# Shaping a minibinder against a bacterial CBS domain protein

The target was a bacterial CBS domain-containing protein, possibly one domain of a longer chain. Its binding site spanned helices and neighbouring loops, with a mix of nonpolar, polar and charged side chains.

Target sequence: MKTVRDVLNATGNEIISIAPHATVFEALRLLARKNVGAVLVMEGDRLVGIMSERDYARKVIMRGKSSKDTPVREIMTSQVLVVTPGSSLEDCMALMADKNIRHLPVVKEGEVSGVISIRDVVKALVAEKRRG

Starting minibinder, 87 residues: MEFYEIDEEELRRLFEEARQNEDNIVELPNGFTLRLAKDVDGNEFVAISREEDGRYAVNLYFYYEEDDKLFFMGPLALSEDEFRRLV

Computed backbone of the complex, before any changes:
Amino acid sequence: MKTVRDVLNATGNEIISIAPHATVFEALRLLARKNVGAVLVMEGDRLVGIMSERDYARKVIMRGKSSKDTPVREIMTSQVLVVTPGSSLEDCMALMADKNIRHLPVVKEGEVSGVISIRDVVKALVAEKRRG
Amino acid sequence: MEFYEIDEEELRRLFEEARQNEDNIVELPNGFTLRLAKDVDGNEFVAISREEDGRYAVNLYFYYEEDDKLFFMGPLALSEDEFRRLV
């Protein structure tokens, strides 16, 4: 049975983050350059939110806001749900489906250790099915 | 709700074609349409969409000029009013 740790070991554990006062445009640049669908919003070592490409579409473009003048904290998700490295992929899938979210920060002993996406979870579960 | 499957090379070609068209639109198979649009800062993005039962299935791509690349920004299921505000 695969866990979050197994997926992170396979995909890497780079923490891609931005400050809450940074602009949405800076966050978009980071999403694009790192080829990820979400960035963590952090104040020092403290996780304060998550911002996704979905947030840009729904909260910036559709509201007619400037990505260059809007701080990430204005549009980020501040009530961030997290998982641990020991969490099962099935539990991650259930949580993502129940809460309609596509990304979960992974926290180990109070520290952010990575981010897992629904794409990572689905890919890992499909690979497990093909072995069986 | 069905979304248009596309690889990076085809997306790039259609993006360039749309930029040359007067309306910035390219018609695609099976009733899909590719449209260029801009946000309030003038940043370009691409919407590939089809209407189904009063809803729009939209694949959205942001054009990051510095890297000259299009980045997938997720599928959206939009109402007609939401789609009109997007494009």

All structures and binding effects described here were computed, not measured. Each design made replacements in the binder that led at that point, called the running best.

## The loop and sheet facing the target

The binder bearing Asp41Ser and Glu82Ile was predicted to underperform the starting design by a wide margin. Binder Asp41, in a loop, had hydrogen-bonded to target Ser66 and Ser67 and to the backbone of Ser67 and Lys68. Glu82, in the binder's second helix, had formed a salt bridge with target Arg58. Both carboxylates were now gone, and either loss could have mattered, but the variant could not be placed reliably on the target.

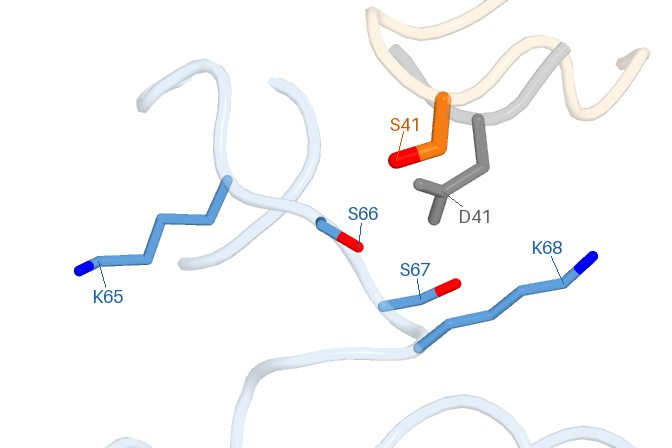
Asp41Ser laid onto the earlier pose near target Lys65, Ser66, Ser67 and Lys68, with the old side chain gray, the new one orange and target residues blue. These views use one predicted model apiece and draw its polar contacts as dashes; the description keeps to bonds found in a majority of the models.

Predicted binding for the Phe62Pro and Leu78Tyr variant was far weaker than for the running best. Binder Phe62, in the fourth strand, had rested against target Leu28 and Tyr56, and Leu78, in the fifth, against target Met62. No dependable pose emerged. Proline lacks the backbone hydrogen used in strand pairing and may have disturbed the sheet, though the bulkier tyrosine could also have contributed.

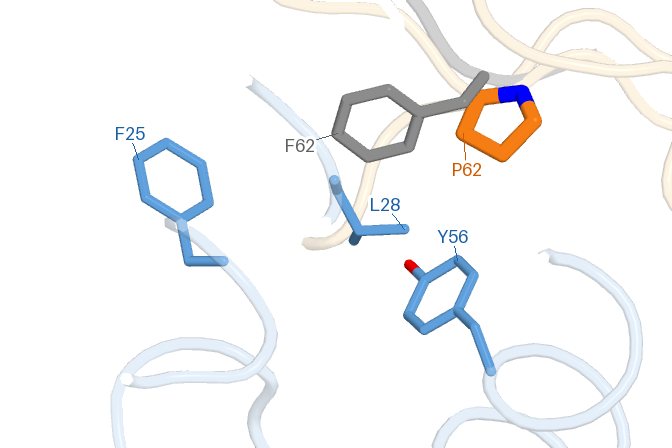
Phe62Pro with target Phe25, Leu28 and Tyr56.

Phe45Trp seemed binding-neutral in the prediction and was not kept. Both rings lay against target Ile61 from the binder's third strand, suggesting room for a larger aromatic group. Elsewhere, binder Pro75 and Leu76 picked up target Arg102 and Arg54 respectively, while binder Tyr64 left target Ala32.

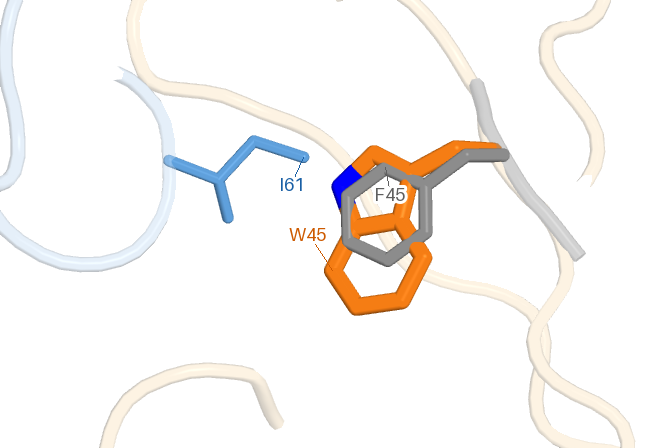
Phe45Trp beside target Ile61.

The binder bearing Val40Asp and Met73Phe was predicted to underperform the running best. Val40, in the binder loop, had touched target Gly64 and Ser66, while Met73, in the fifth strand, had met target Glu53 and Tyr56. A charge beside Asp41 or a rigid ring in place of flexible methionine might have fitted poorly, but the pose was too uncertain to tell.

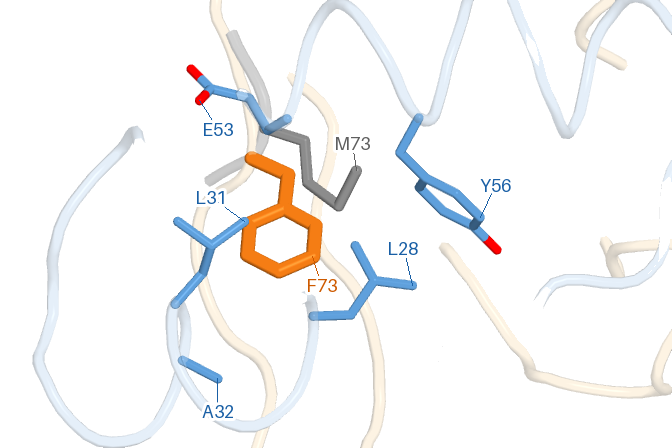
Met73Phe among target Leu28, Leu31, Ala32, Glu53 and Tyr56.

## The binder's helices and polar contacts

Computed binding for the Glu8Asp and Gln20Glu variant was far stronger than for the starting design, and it became the running best. Both positions lay in the binder's first helix and made no lasting target contact before or after. Binder Pro75 gained packing and a backbone hydrogen bond with target Arg102, Leu76 reached target Arg54, and Tyr64 left target Ala32. The same shifts had accompanied the neutral Phe45Trp, so the contacts did not explain the gain.

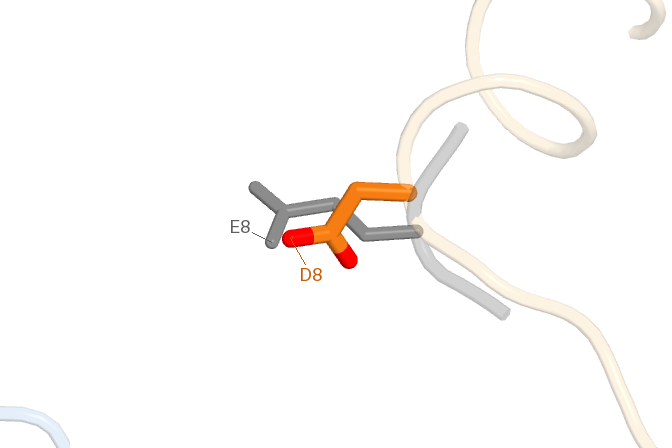
Glu8Asp, with no target residue near enough to be drawn.

Asp41Ser with Pro75Tyr seemed to hurt predicted binding severely and gave no trustworthy pose. Serine was shorter than the aspartate that had engaged the target loop, and uncharged, while tyrosine put a large ring where Pro75 had met target Arg102. This repeat of Asp41Ser cast suspicion on it without isolating it.

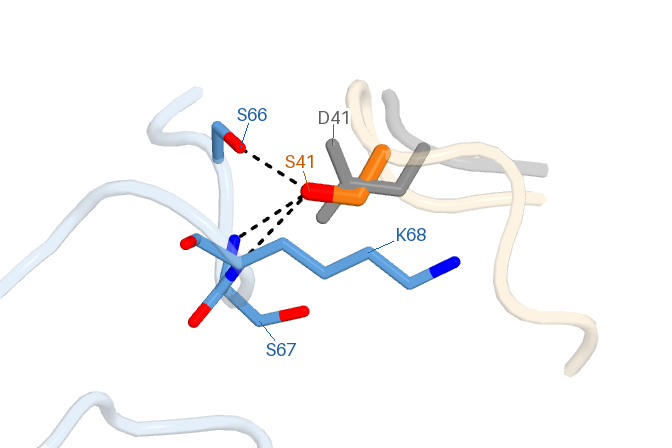
Asp41Ser facing target Ser66, Ser67 and Lys68.

The binder bearing Asp41Leu and Phe45Val was predicted to fall far short of the running best. Its placement was unresolved, but a leucine side chain cannot hydrogen-bond as Asp41 had, and valine probably covered target Ile61 less well than phenylalanine.

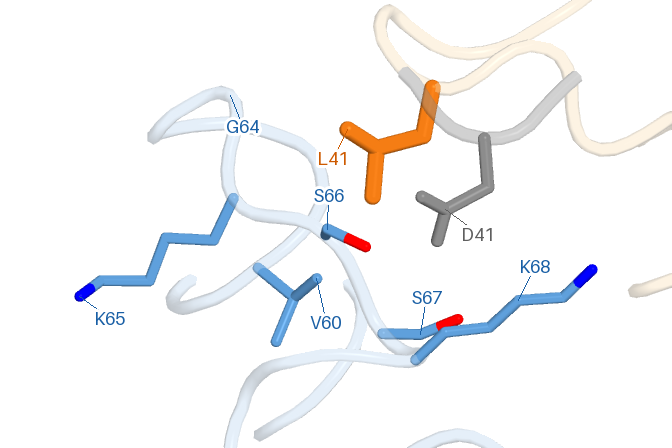
Asp41Leu near target Val60 and Gly64 through Lys68.

Modelled binding for the Glu66Asp and Glu82Asp variant was much weaker than for the running best. Binder Glu66, in a loop, had formed salt bridges with target Arg29 and Arg33, whereas Asp66 held only Arg29. Binder Asp82 still touched target Met62 but lost the salt bridge to Arg58. Each replacement preserved the charge and shortened the side chain by one carbon, so reach appeared to matter at one or both positions.

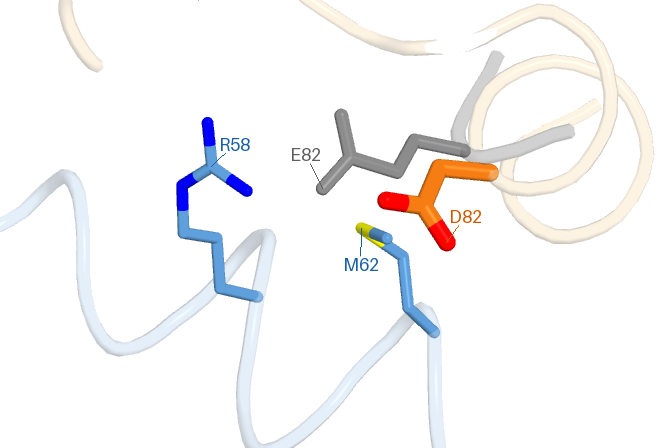
Glu82Asp with target Arg58 and Met62.

Asp41Glu with Leu60Gln seemed to damage computed binding badly, leaving no reliable pose. Glutamate kept the charge but may have overshot the hydrogen-bonding groups of the target loop. Glutamine put a polar amide in the fourth strand, where Leu60 had lain against target Ala57. Either could have been responsible.

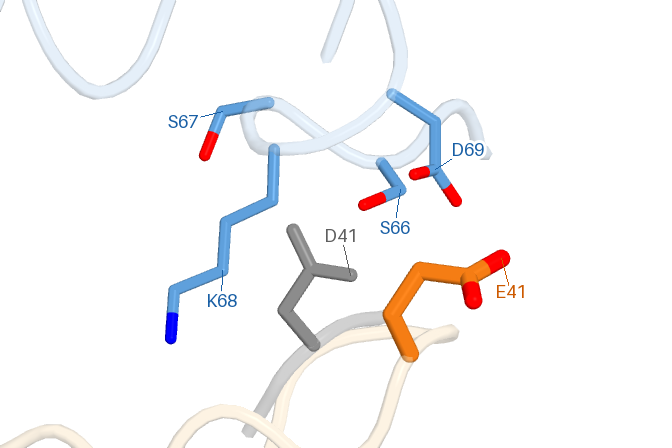
Asp41Glu beside target Ser66, Ser67, Lys68 and Asp69.

## The strands against the target's helices

The binder bearing Pro29Glu and Tyr64Asp was predicted to outperform the running best, and both replacements were carried forward. Binder Tyr64, in the fourth strand, had leaned on target Phe25 and Arg29 and hydrogen-bonded to the latter. Asp64 formed a salt bridge with that arginine instead. Binder Asp67 also paired with it and Glu66 settled against it, while Met73 traded target Tyr56 for Leu28. An acidic cluster plausibly suited this basic patch. Binder position 29, in the first strand, made no steady contact in either form, but an indirect contribution remained possible.

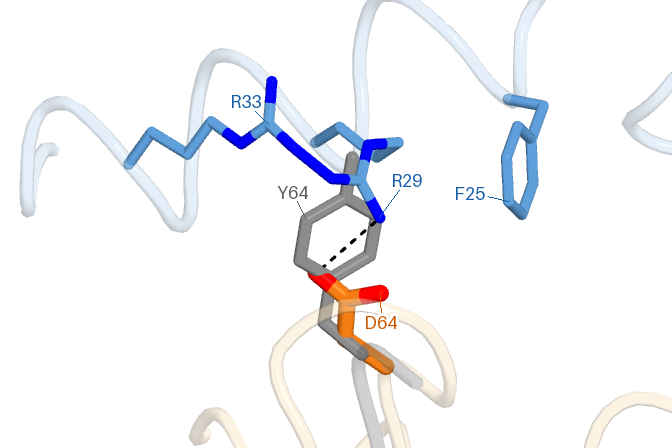
Tyr64Asp with target Phe25, Arg29 and Arg33.

Predicted binding for the Leu76Gly variant was about level with the running best, which stayed in place. Leucine, in the fifth strand, had rested on target Arg54, whereas glycine only grazed Arg58. Binder Pro75 lost its backbone hydrogen bond to target Arg102, and among other shifts, binder Leu60 and Phe72 reached target Tyr56 and Glu53 respectively. Either the leucine had contributed little or the new contacts compensated.

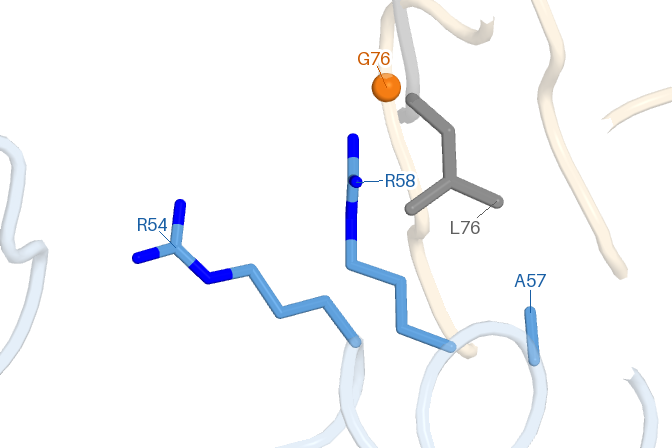
Leu76Gly near target Arg54, Ala57 and Arg58.

Asp39Ser with Leu78Gln seemed to hurt modelled binding. Binder Asp39, in the second strand, had hydrogen-bonded to target Tyr56, but serine lay against Ile61 instead. Gln78 did not hold the leucine's contact with target Met62. The binder shifted, bringing its Phe3 onto target Leu31, Asn35 and Gly37 while Val40 and Asp41 lost some packing with the target loop. The new contacts apparently did not repay the losses.

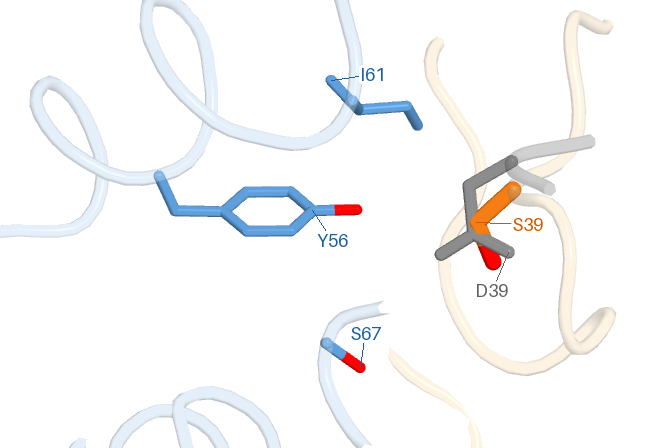
Asp39Ser with target Tyr56, Ile61 and Ser67.

The binder bearing Glu29Pro and Val40Pro was predicted to underperform the running best greatly, and its position on the target was uncertain. Val40 had fitted against target Gly64, Lys65 and Ser66, and proline may have bent the loop that also carried Asp41. However, Glu29Pro undid part of an earlier gain, so the loss could not be assigned to position 40 alone.

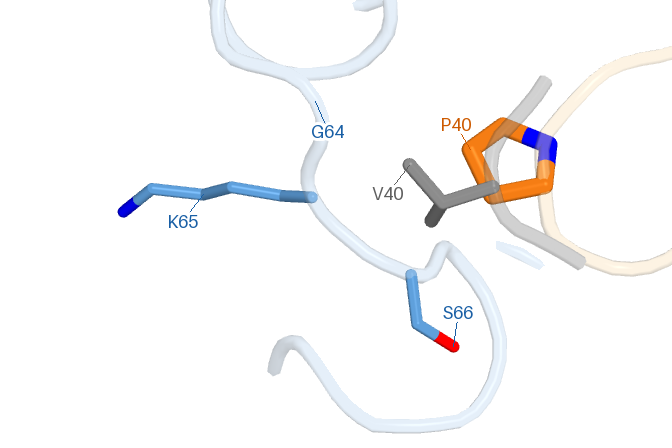
Val40Pro beside target Gly64, Lys65 and Ser66.

## The face of the fourth and fifth strands

Computed binding for the Asp39Ser and Phe71Arg variant was far weaker than for the running best. Ser39 lost the hydrogen bond and merely brushed target Tyr56 and Ile61. Arg71, in the fifth strand, kept the phenylalanine's contact with target Ala32 but brought a positive charge close to target Arg33, probably causing repulsion. The binder moved, its Phe45 leaving target Ile61 and its Glu44 taking up a hydrogen bond to target Tyr56.

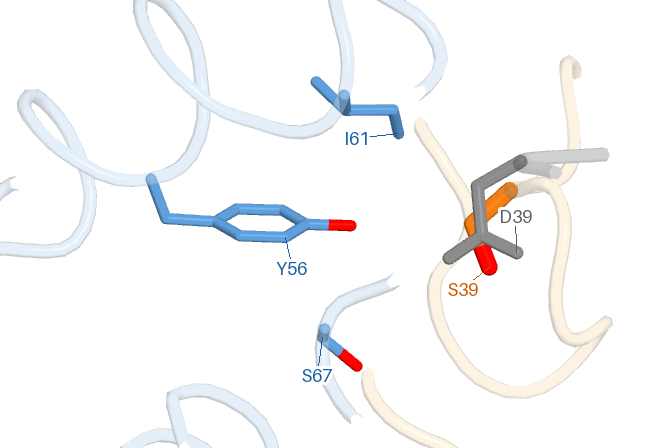
Asp39Ser near target Tyr56, Ile61 and Ser67.

Phe62Tyr alone seemed to hurt predicted binding sharply. In the running best, Phe62 had sat against target Phe25 and Tyr56, whereas tyrosine met Leu28 and Ala32. Binder Leu60 also lost target Ala57, and Asp67 lost its salt bridge to target Arg29. The only addition was a hydroxyl, which this largely nonpolar patch probably could not accommodate without displacing the ring.

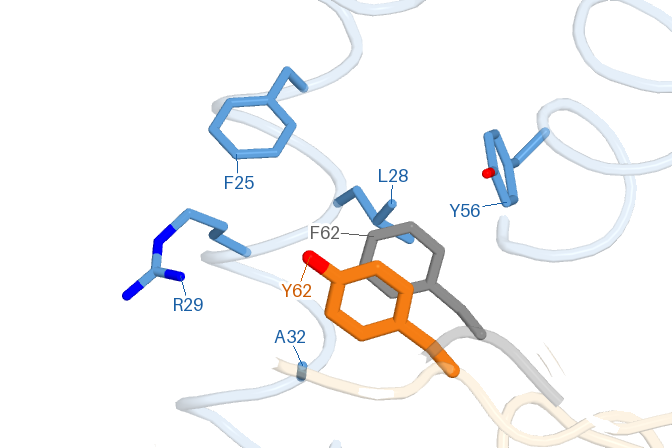
Phe62Tyr among target Phe25, Leu28, Arg29, Ala32 and Tyr56.

The binder bearing Leu76Asp was predicted to outperform the running best and took its place. Aspartate kept the packing against target Arg54 and added salt bridges to Arg58 and Arg102. Binder Leu60 gained target Tyr56, while Met73 and Leu86 let go of target Leu28 and Met62 respectively. Since glycine here had been neutral, the benefit most likely came from placing a negative charge among arginines, and not simply from removing leucine.

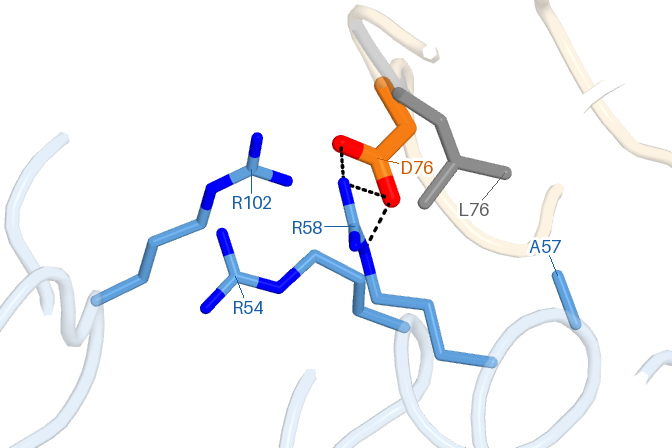
Leu76Asp with target Arg54, Ala57, Arg58 and Arg102.

## The whole interface

The best design overall carried Glu8Asp, Gln20Glu, Pro29Glu, Tyr64Asp and Leu76Asp. It had a confidently modelled interface and was predicted to bind far better than the starting design.

Final sequence: MEFYEIDDEELRRLFEEARENEDNIVELENGFTLRLAKDVDGNEFVAISREEDGRYAVNLYFYDEEDDKLFFMGPDALSEDEFRRLV

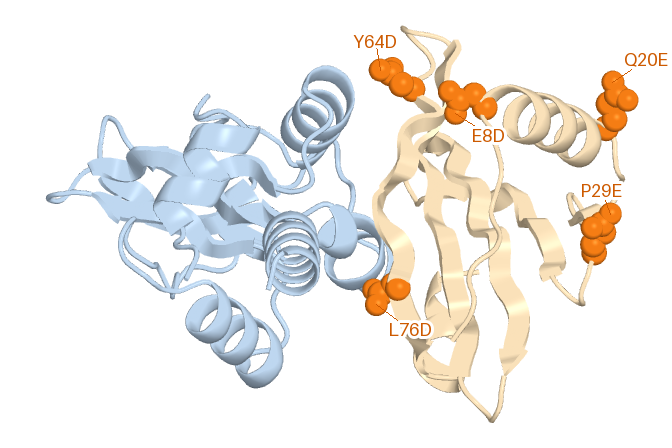
The final complex, with the target pale blue, the binder pale orange and side chains that differ from the start as orange spheres.

The predictions favoured acidic binder residues facing the target's arginines: Asp64, Glu66 and Asp67 toward target Arg29 and Arg33, Asp76 toward Arg58 and Arg102, and Glu82 toward Arg58. Only Asp76 showed its benefit in isolation. The pair Asp8 and Glu20 was also favoured, for reasons the contacts did not reveal.

Alongside those charges, the predictions favoured a nonpolar sheet face. The clearest preference was phenylalanine at binder position 62, accompanied by Leu60, Phe71, Met73, Leu78 and either phenylalanine or tryptophan at 45. Binder Asp39 held target Tyr56, while Val40 and Asp41 gripped the target loop. Every design replacing Asp41 fared far worse, though always with a second replacement present.

The predictions argued against a hydroxyl on the ring at binder position 62. On the less certain evidence of paired replacements, they also discouraged proline at 40 or 62, shorter acids at 66 and 82, polar side chains at 60 or 78, losing the aspartate at 39 or 41, and a positive charge beside target Arg33.